Side-chain replacements in a nanobody against an archaeal Holliday junction resolvase

The target was a Holliday junction resolvase from an uncultured archaeon: MNKIDIQRKRNDIRRLFKHSSGIHVNCIRINTGNTEEHERAKFDLCWRLQKLGHHFITEAEFEKGGRADLVNLDLGKCYEIVKSEGKKSIQLKQTKYPLPIEVFEI

The starting nanobody, numbered sequentially along its chain, was: QVQLQESGGGLVQAGGSLRLSCAKSGRTDGIFAMGWFRQAPGKEREFVAAIWLISGYTNYADSVKGRFTILRDKGMNTAYLQMNSLEPEDTAVYYCAASEYVSFREKYFAFWGQGTQVTVSS

Predicted structure:
């Protein structure tokens, strides 16, 4: 896949999100409603994506509602960080999200 | 393929200290966490401590908090477990483990060392 096709795919995925989220490509945005543990895990994931050359957005609000912790714009998937109630909550989120979810149970 | 090599186990008197080391090698670029688990004879293996390699965030079992410290080197290839104020109940085989996930849960640690014996005598 050439560079133009890669960027086109990234832009197509970004269109799923509100402008207020989609403009913060490769920015790690903290959510003050989350625990330190959650936010540190998010940082570690973002750093790995940066090493792979993947683009990402954090605290990504979908146009149609819902917020993902982290979205990989190259792979077209969400990463959700959970501690205690991940499975039931994730199943519900998957019914709302237009992208597949990979779970990180911390 | 990830390989883990433990060192530093041995025999020590109660109240003493040991430092365990674990070096990872092979295809390690996907490893997010390293940690230590232990298994005493006739018991289930239990979590001791782990560290997330990028952020340095740590977690400890309640039984070792304040006595054990997990550390990593700058290159993030070696994890250390500094064990102070050792008690006979700390006697176990200590296993280094590594995870491709940002997690402290044993089920997400897919790579394991051979184990090193720690024996704490009265």
């Amino acid at each position: 896949m050439n560079k133009i096709d890669i960027q086109r795919k990234r832009n197509d995925i970004r269109r799923l999100f509100k402008h207020s989220s989609g403009i913060h490509v490769n920015c790690i945005r903290i959510n003050t409603g989350n625990t330190e543990e959650h936010e540190r895990a998010k940082f570690d994931l973002c750093w790995r994506l940066q090493k792979l050359g993947h683009h990402f957005i954090t605290e990504a609000e979908f146009e149609k509602g819902g917020r993902a912790d982290l979205v990989n714009l190259d792979l077209g998937k969400c990463y959700e960080i959970v501690k205690s109630e991940g499975k039931k909550s994730i199943q519900l989120k998957q019914t709302k999200y237009p992208l597949p979810i990979e779970v990180f149970e911390i | 393929q990830v390989q883990l090599q433990e060192s530093g186990g041995g025999l020590v008197q109660a109240g003493g200290s040991l430092r365990l080391s674990c070096a990872k090698s092979g295809r390690t670029d996907g490893i997010f966490a390293m940690g230590w688990f232990r298994q005493a004879p006739g018991k289930e293996r239990e979590f001791v401590a782990a560290i997330w390699l990028i952020s340095g965030y740590t977690n400890y079992a309640d039984s070792v908090k304040g006595r054990f410290t997990i550390l990593r080197d700058k290159g993030m290839n070696t994890a250390y477990l500094q064990m102070n104020s050792l008690e006979p109940e700390d006697t176990a085989v200590y296993y280094c483990a590594a995870s491709e996930y940002v997690s402290f849960r044993e089920k997400y640690f897919a790579f394991w060392g051979q184990g090193t014996q720690v024996t704490v005598s009265s």

All structures and binding outcomes here were computed, not measured, and should be read as predictions.

The first round introduced G30R/Y108I, upon which the complex was predicted to form far less readily. In CDR1, G30 had only grazed target R48, while in CDR3, Y108 had lain against target E105 and hydrogen-bonded to it. The variant could not be placed reliably on the target. Isoleucine lacks the tyrosine hydroxyl, and arginine may have brought like charge near R48, so either replacement could have been responsible.

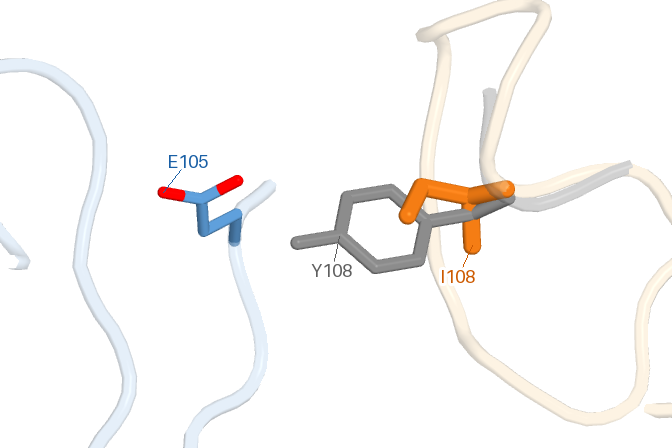
Y108I near target E105, overlaid on the earlier design's pose, with the old side chain gray, the new one orange and the target blue. Dashes in these pictures mark polar contacts in a single prediction; the description keeps to bonds found in a majority of the models.

The predicted outcome of Y57F, in the second round, was a loss of binding. This CDR2 tyrosine had rested on the target's helical residues E36, E37 and R40. Phenylalanine keeps the ring and drops only the hydroxyl, for which no hydrogen bond had been seen. The variant had no dependable pose, and the old contacts did not explain the loss.

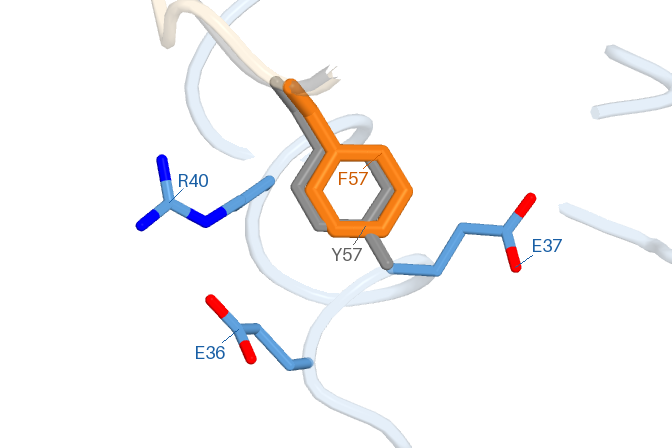
Y57F with target E36, E37 and R40.

In modelled binding, the F104Y variant of the third round was severely impaired. The binder's F104, in CDR3, had made only glancing contact with target E37 and I106. The added hydroxyl may have been poorly positioned for this spot, but with no trustworthy model of the complex the cause remained open.

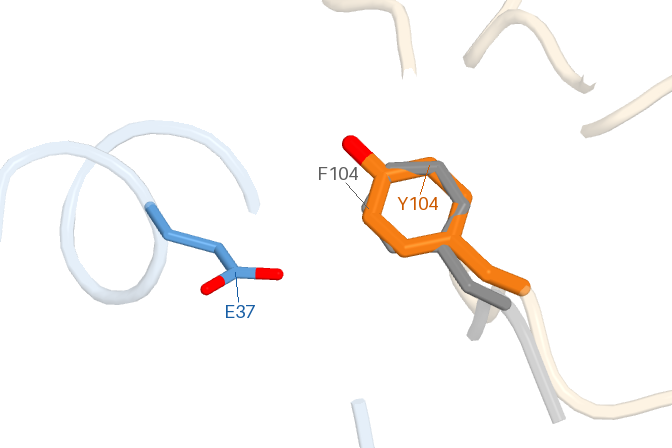
The binder's F104Y replacement beside target E37.

Upon V102L, in the fourth round, the complex was expected to form much less readily. This CDR3 valine had nestled against A41, D44 and L45 on the target helix. Leucine is also hydrophobic but reaches one carbon farther, which suggested a shortage of room, although the variant's placement was too uncertain to show a clash.

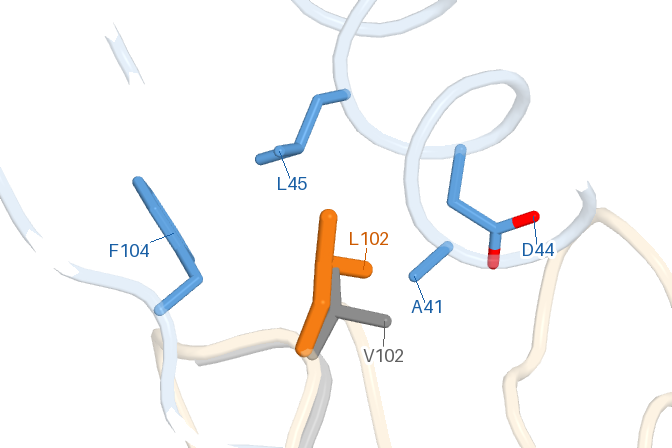
V102L overlaid on the earlier pose, with target A41, D44, L45 and F104.

The fifth round tried Y108N, and the computed result was a loss of binding. No convincing bound arrangement emerged. Asparagine can form hydrogen bonds, but it was probably too short to reproduce the tyrosine's bond to target E105, and it had no ring to lay against that side chain.

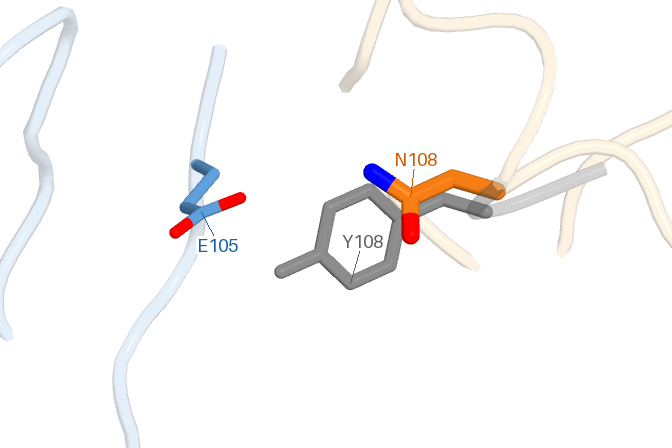
Y108N beside target E105.

The F32W/S55A/F104Y variant of the sixth round was greatly impaired in predicted binding, and its position on the target was unresolved. In CDR1, F32 had touched target D44, L45 and R48, where tryptophan would need more space. In CDR2, alanine removed the hydroxyl through which S55 had bonded to target D44. Because F104Y had been very damaging alone, neither of its companions could be judged.

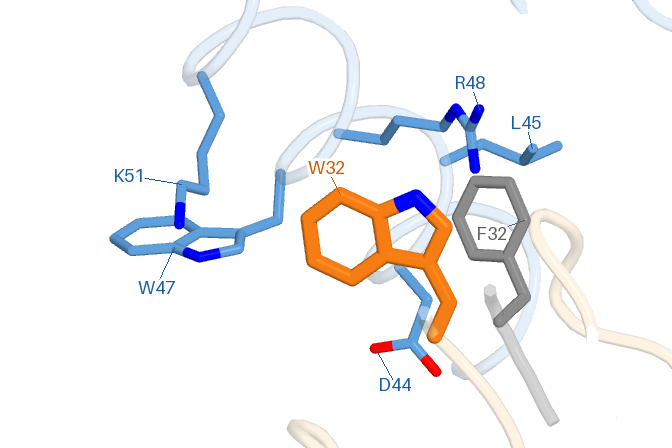
F32W among target D44, L45, W47, R48 and K51.

With W52F/K107S, in the seventh round, the complex was predicted to form far less readily. The broad indole of W52 in CDR2 had covered target E37, R40, A41 and I106, and K107 in CDR3 had formed a salt bridge with target E105. A smaller ring and a missing positive charge were both plausible costs, though no reliable structure showed either effect.

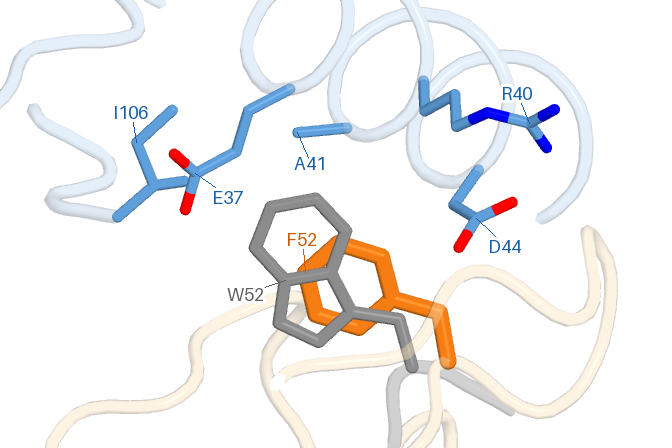
W52F with target E37, R40, A41, D44 and I106.

The modelled outcome of S55Y, in the eighth round, was a large loss of binding. S55 had hydrogen-bonded through its backbone to target R40 and D44, and through its hydroxyl to D44. So close an approach to the helix probably left no space for an aromatic ring, and the variant found no well-defined fit.

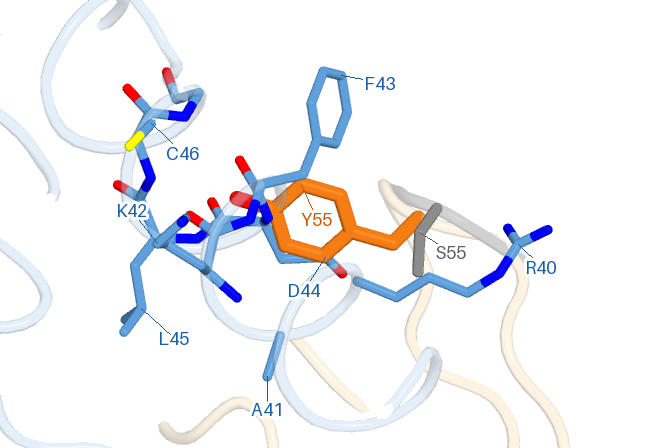
S55Y overlaid on the earlier pose, with the target stretch from R40 to W47.

Binding-wise, the ninth round's S55I/Y57Q/S103Q variant was predicted to be badly impaired. It gave up the S55 hydroxyl that had bonded to target D44 and the Y57 ring that had lain on the helix. It also lengthened S103, a CDR3 residue that had hydrogen-bonded to the backbone of target E105. The variant could not be positioned with confidence, and the effects could not be separated. The starting design remained the incumbent.

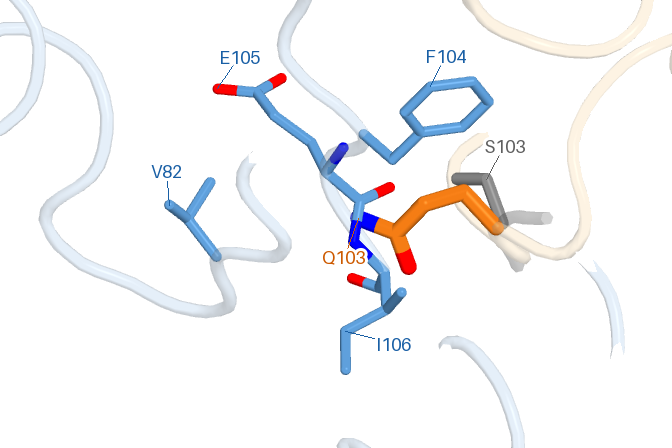
S103Q overlaid on the earlier pose, with target V82, F104, E105 and I106.

Upon F32L/F104W, in the tenth round, the complex was predicted to form far more readily. Where the binder's F104 had merely brushed the target, W104 formed a hydrogen bond to target E37, as an indole NH is well suited to do with a carboxylate. The smaller L32 kept contact with target R48 but withdrew from D44 and L45. Elsewhere, S55 lost its backbone bond to target R40, and V102 its contact with target D44. The new bond was an attractive explanation, but neither replacement was tested alone. Both were carried forward in the new incumbent.

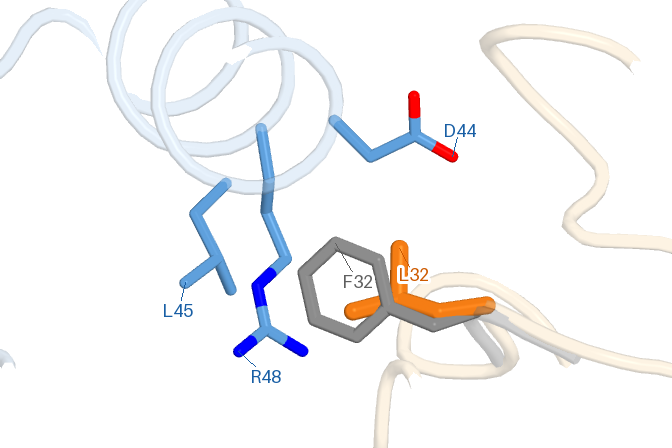
F32L with target D44, L45 and R48.

The eleventh round applied Y57F to this incumbent, and the outcome was no real change in predicted binding. F57 lay against target E36, E37 and R40 just as tyrosine had, and the S55 backbone bond to target R40 returned. The ring appeared sufficient here, although the same replacement had hurt the starting design, so its effect evidently depended on the rest of the binder. Y57 was retained.

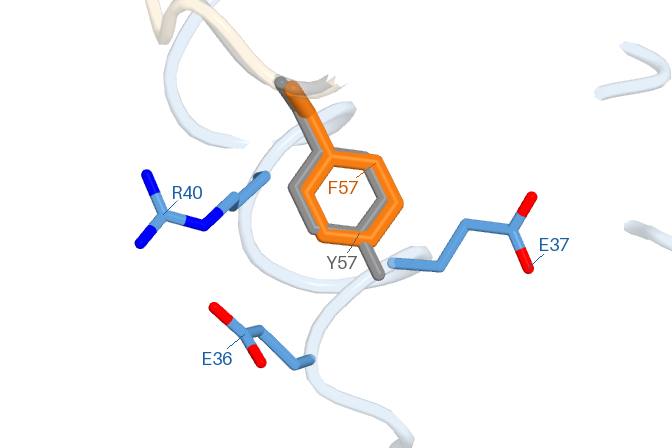
Y57F alongside target E36, E37 and R40.

In computed binding, the G30V variant of the twelfth round was essentially unchanged. The incumbent's G30 hydrogen-bonded to target R48 through its backbone, and V30 did the same. A main-chain bond needs no particular side chain, which probably explained the tolerance. The replacement was not kept.

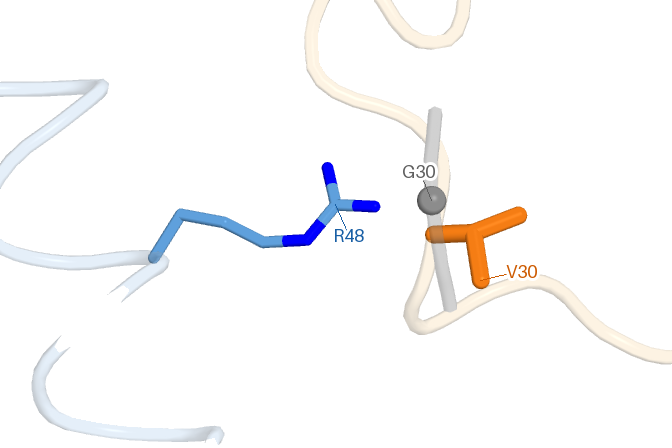
G30V beside target R48.

After R105T/Y108K, in the thirteenth round, the complex was expected to form much less readily. R105 in CDR3 had hydrogen-bonded to the backbone of target K83 and I106, lain along target E105 and I106, and formed a salt bridge with E105. The short, neutral threonine scarcely reached E105 and I106. K108, despite a charge complementary to E105, made no lasting contact in place of the tyrosine's. I54 in CDR2 also lost a backbone bond to target D44, while S55 regained its own to target R40. Reach and shape seemed to matter here as well as charge.

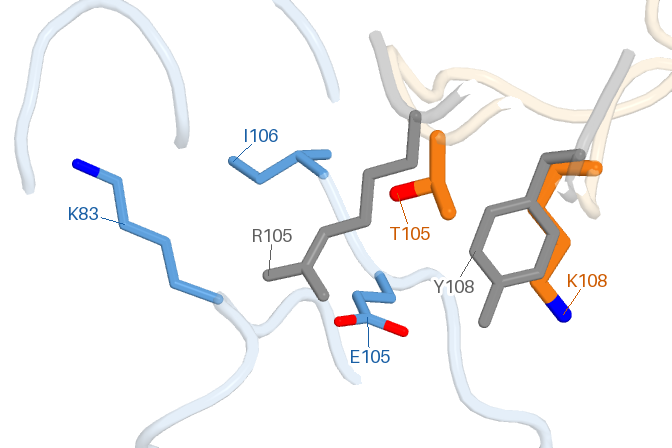
R105T/Y108K with target K83, E105 and I106.

The predicted outcome of Y101Q, in the fourteenth round, was a gain in binding. This CDR3 position rested on the target's F104, a strand residue, both before and after, so the contact did not require an aromatic partner. The S55 backbone bond to target R40 returned, and the G30 backbone bond to target R48 disappeared. These shifts did not clearly explain the gain, since the S55 bond had also returned in variants that fared no better. The Q101 variant became the incumbent.

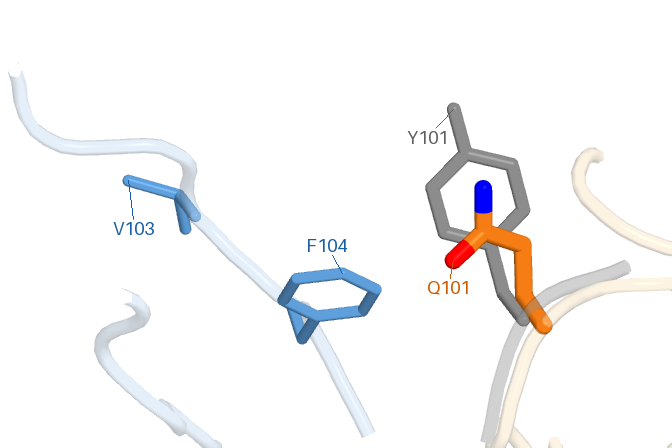
Y101Q with target V103 and F104.

The W52Y/E100D/W104F variant of the fifteenth round was strongly impaired in modelled binding. Y52 still met target R40 and A41 but no longer E37 or I106, and phenylalanine at binder position 104 lost the hydrogen bond to E37. In CDR3, D100 preserved the backbone bond that E100 had made to target R48. V102 gained contact with target F104, while K107 came close to the like-charged target K87. The lost tryptophan contacts seemed the likeliest cause, though their separate shares were unknown.

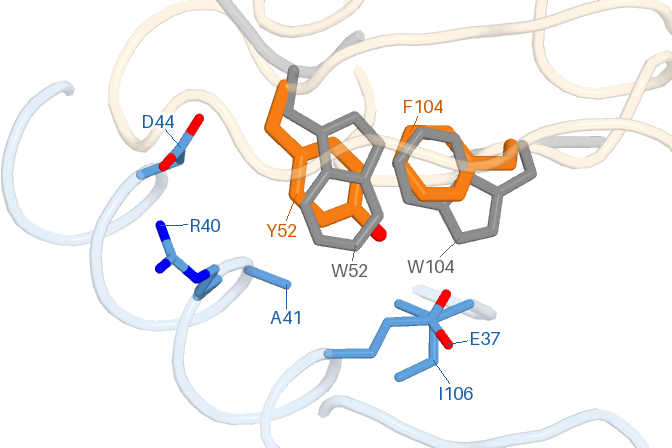
W52Y/W104F with target E37, R40, A41, D44 and I106.

Upon A33T/S99A/V102P, in the sixteenth round, the complex was predicted to form more readily. Neither position 33 in CDR1 nor position 99 in CDR3 made persistent contact with the target, before or after. P102 sat against target A41 and L45, as valine had, without touching D44. Proline is compact and restricts the backbone, so it may have steadied the loop, but the other replacements could also have acted through loop shape. All three passed into the incumbent.

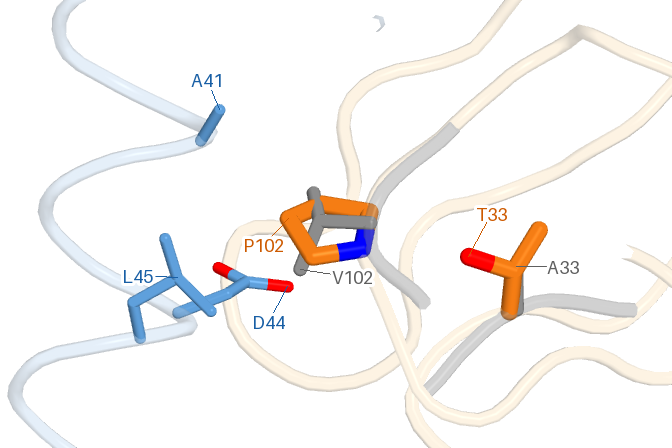
V102P and A33T with target A41, D44 and L45.

The seventeenth round combined S55R/P102R/W104D, and the computed result was a large loss of binding, with no credible pose. Long arginines replaced the small S55, beside target R40 and D44, and the compact P102, on nonpolar target A41 and L45. Aspartate put a negative charge where W104 had donated a hydrogen bond to target E37. Crowding and charge repulsion may both have contributed.

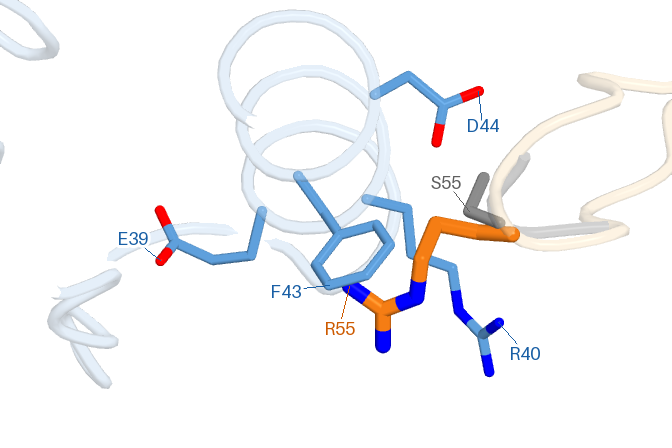
S55R overlaid on the earlier pose, with target E39, R40, F43 and D44.

In predicted binding, the S55I/P102E variant of the eighteenth round was severely impaired, and its placement was again uncertain. Isoleucine put a branched hydrocarbon where the serine hydroxyl had bonded to target D44. Glutamate would have brought a carboxylate onto target A41 and L45, near the acidic D44. Either mismatch could have accounted for the loss.

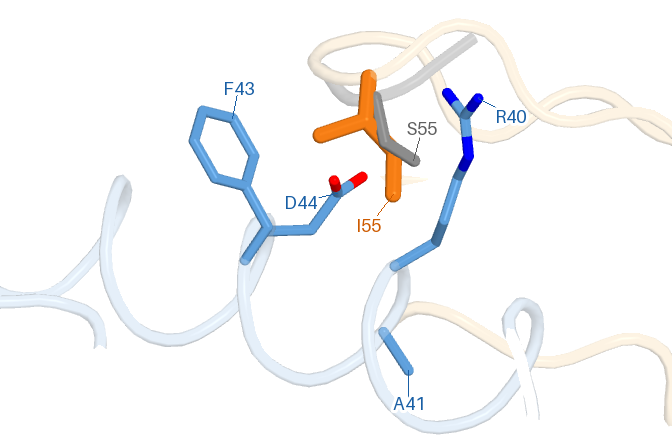
S55I overlaid on the earlier pose, with target R40, A41, F43 and D44.

The best design overall came from the sixteenth round, carried F32L/A33T/S99A/Y101Q/V102P/F104W, and was predicted to bind far better than the start, with a confidently modelled interface: QVQLQESGGGLVQAGGSLRLSCAKSGRTDGILTMGWFRQAPGKEREFVAAIWLISGYTNYADSVKGRFTILRDKGMNTAYLQMNSLEPEDTAVYYCAAAEQPSWREKYFAFWGQGTQVTVSS

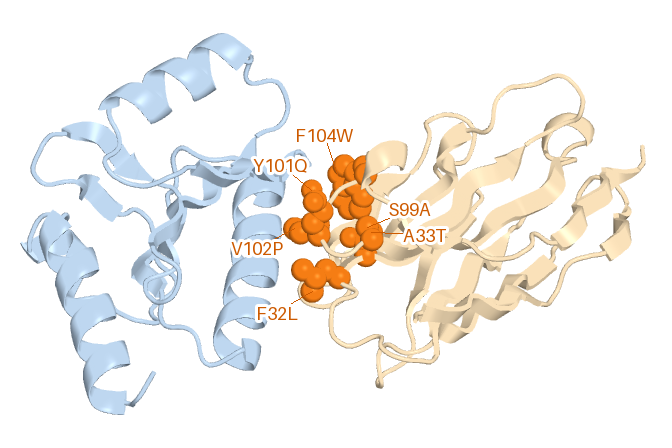
The whole final complex, with the target pale blue, the binder pale orange and the side chains that differ from the start as orange spheres.

The predictions favored a binder that engaged both the target's helical face, from E36 to R48, and its segment from F104 to I106. Against the helix, they favored broad rings at binder positions 52 and 104, with W52 spanning target E37, R40 and A41 across to I106, and W104 donating a hydrogen bond to E37. Position 57 suited an aromatic ring, tyrosine being the safer choice. I54, which was never varied, supplied hydrophobic contact with target F43 and W47, while L32 and the backbone of E100 met target R48. The closest approaches appeared to need small residues: serine at 55 to bond with target D44, and a compact nonpolar proline or valine at 102 against target A41 and L45.

Around target E105, the favored binder offered long, positively charged side chains at R105 and K107, the ring and hydroxyl of Y108, and a small hydrogen-bonding residue at S103. Glutamine was preferred to tyrosine at binder position 101, against target F104. Single replacements argued against tyrosine at binder positions 55 and 104, leucine at 102 and asparagine at 108. Less directly, the combined replacements suggested avoiding other bulky residues at 55, charge at 102, smaller substitutes for the tryptophans at 52 and 104, and any loss of the side chains gathered around target E105.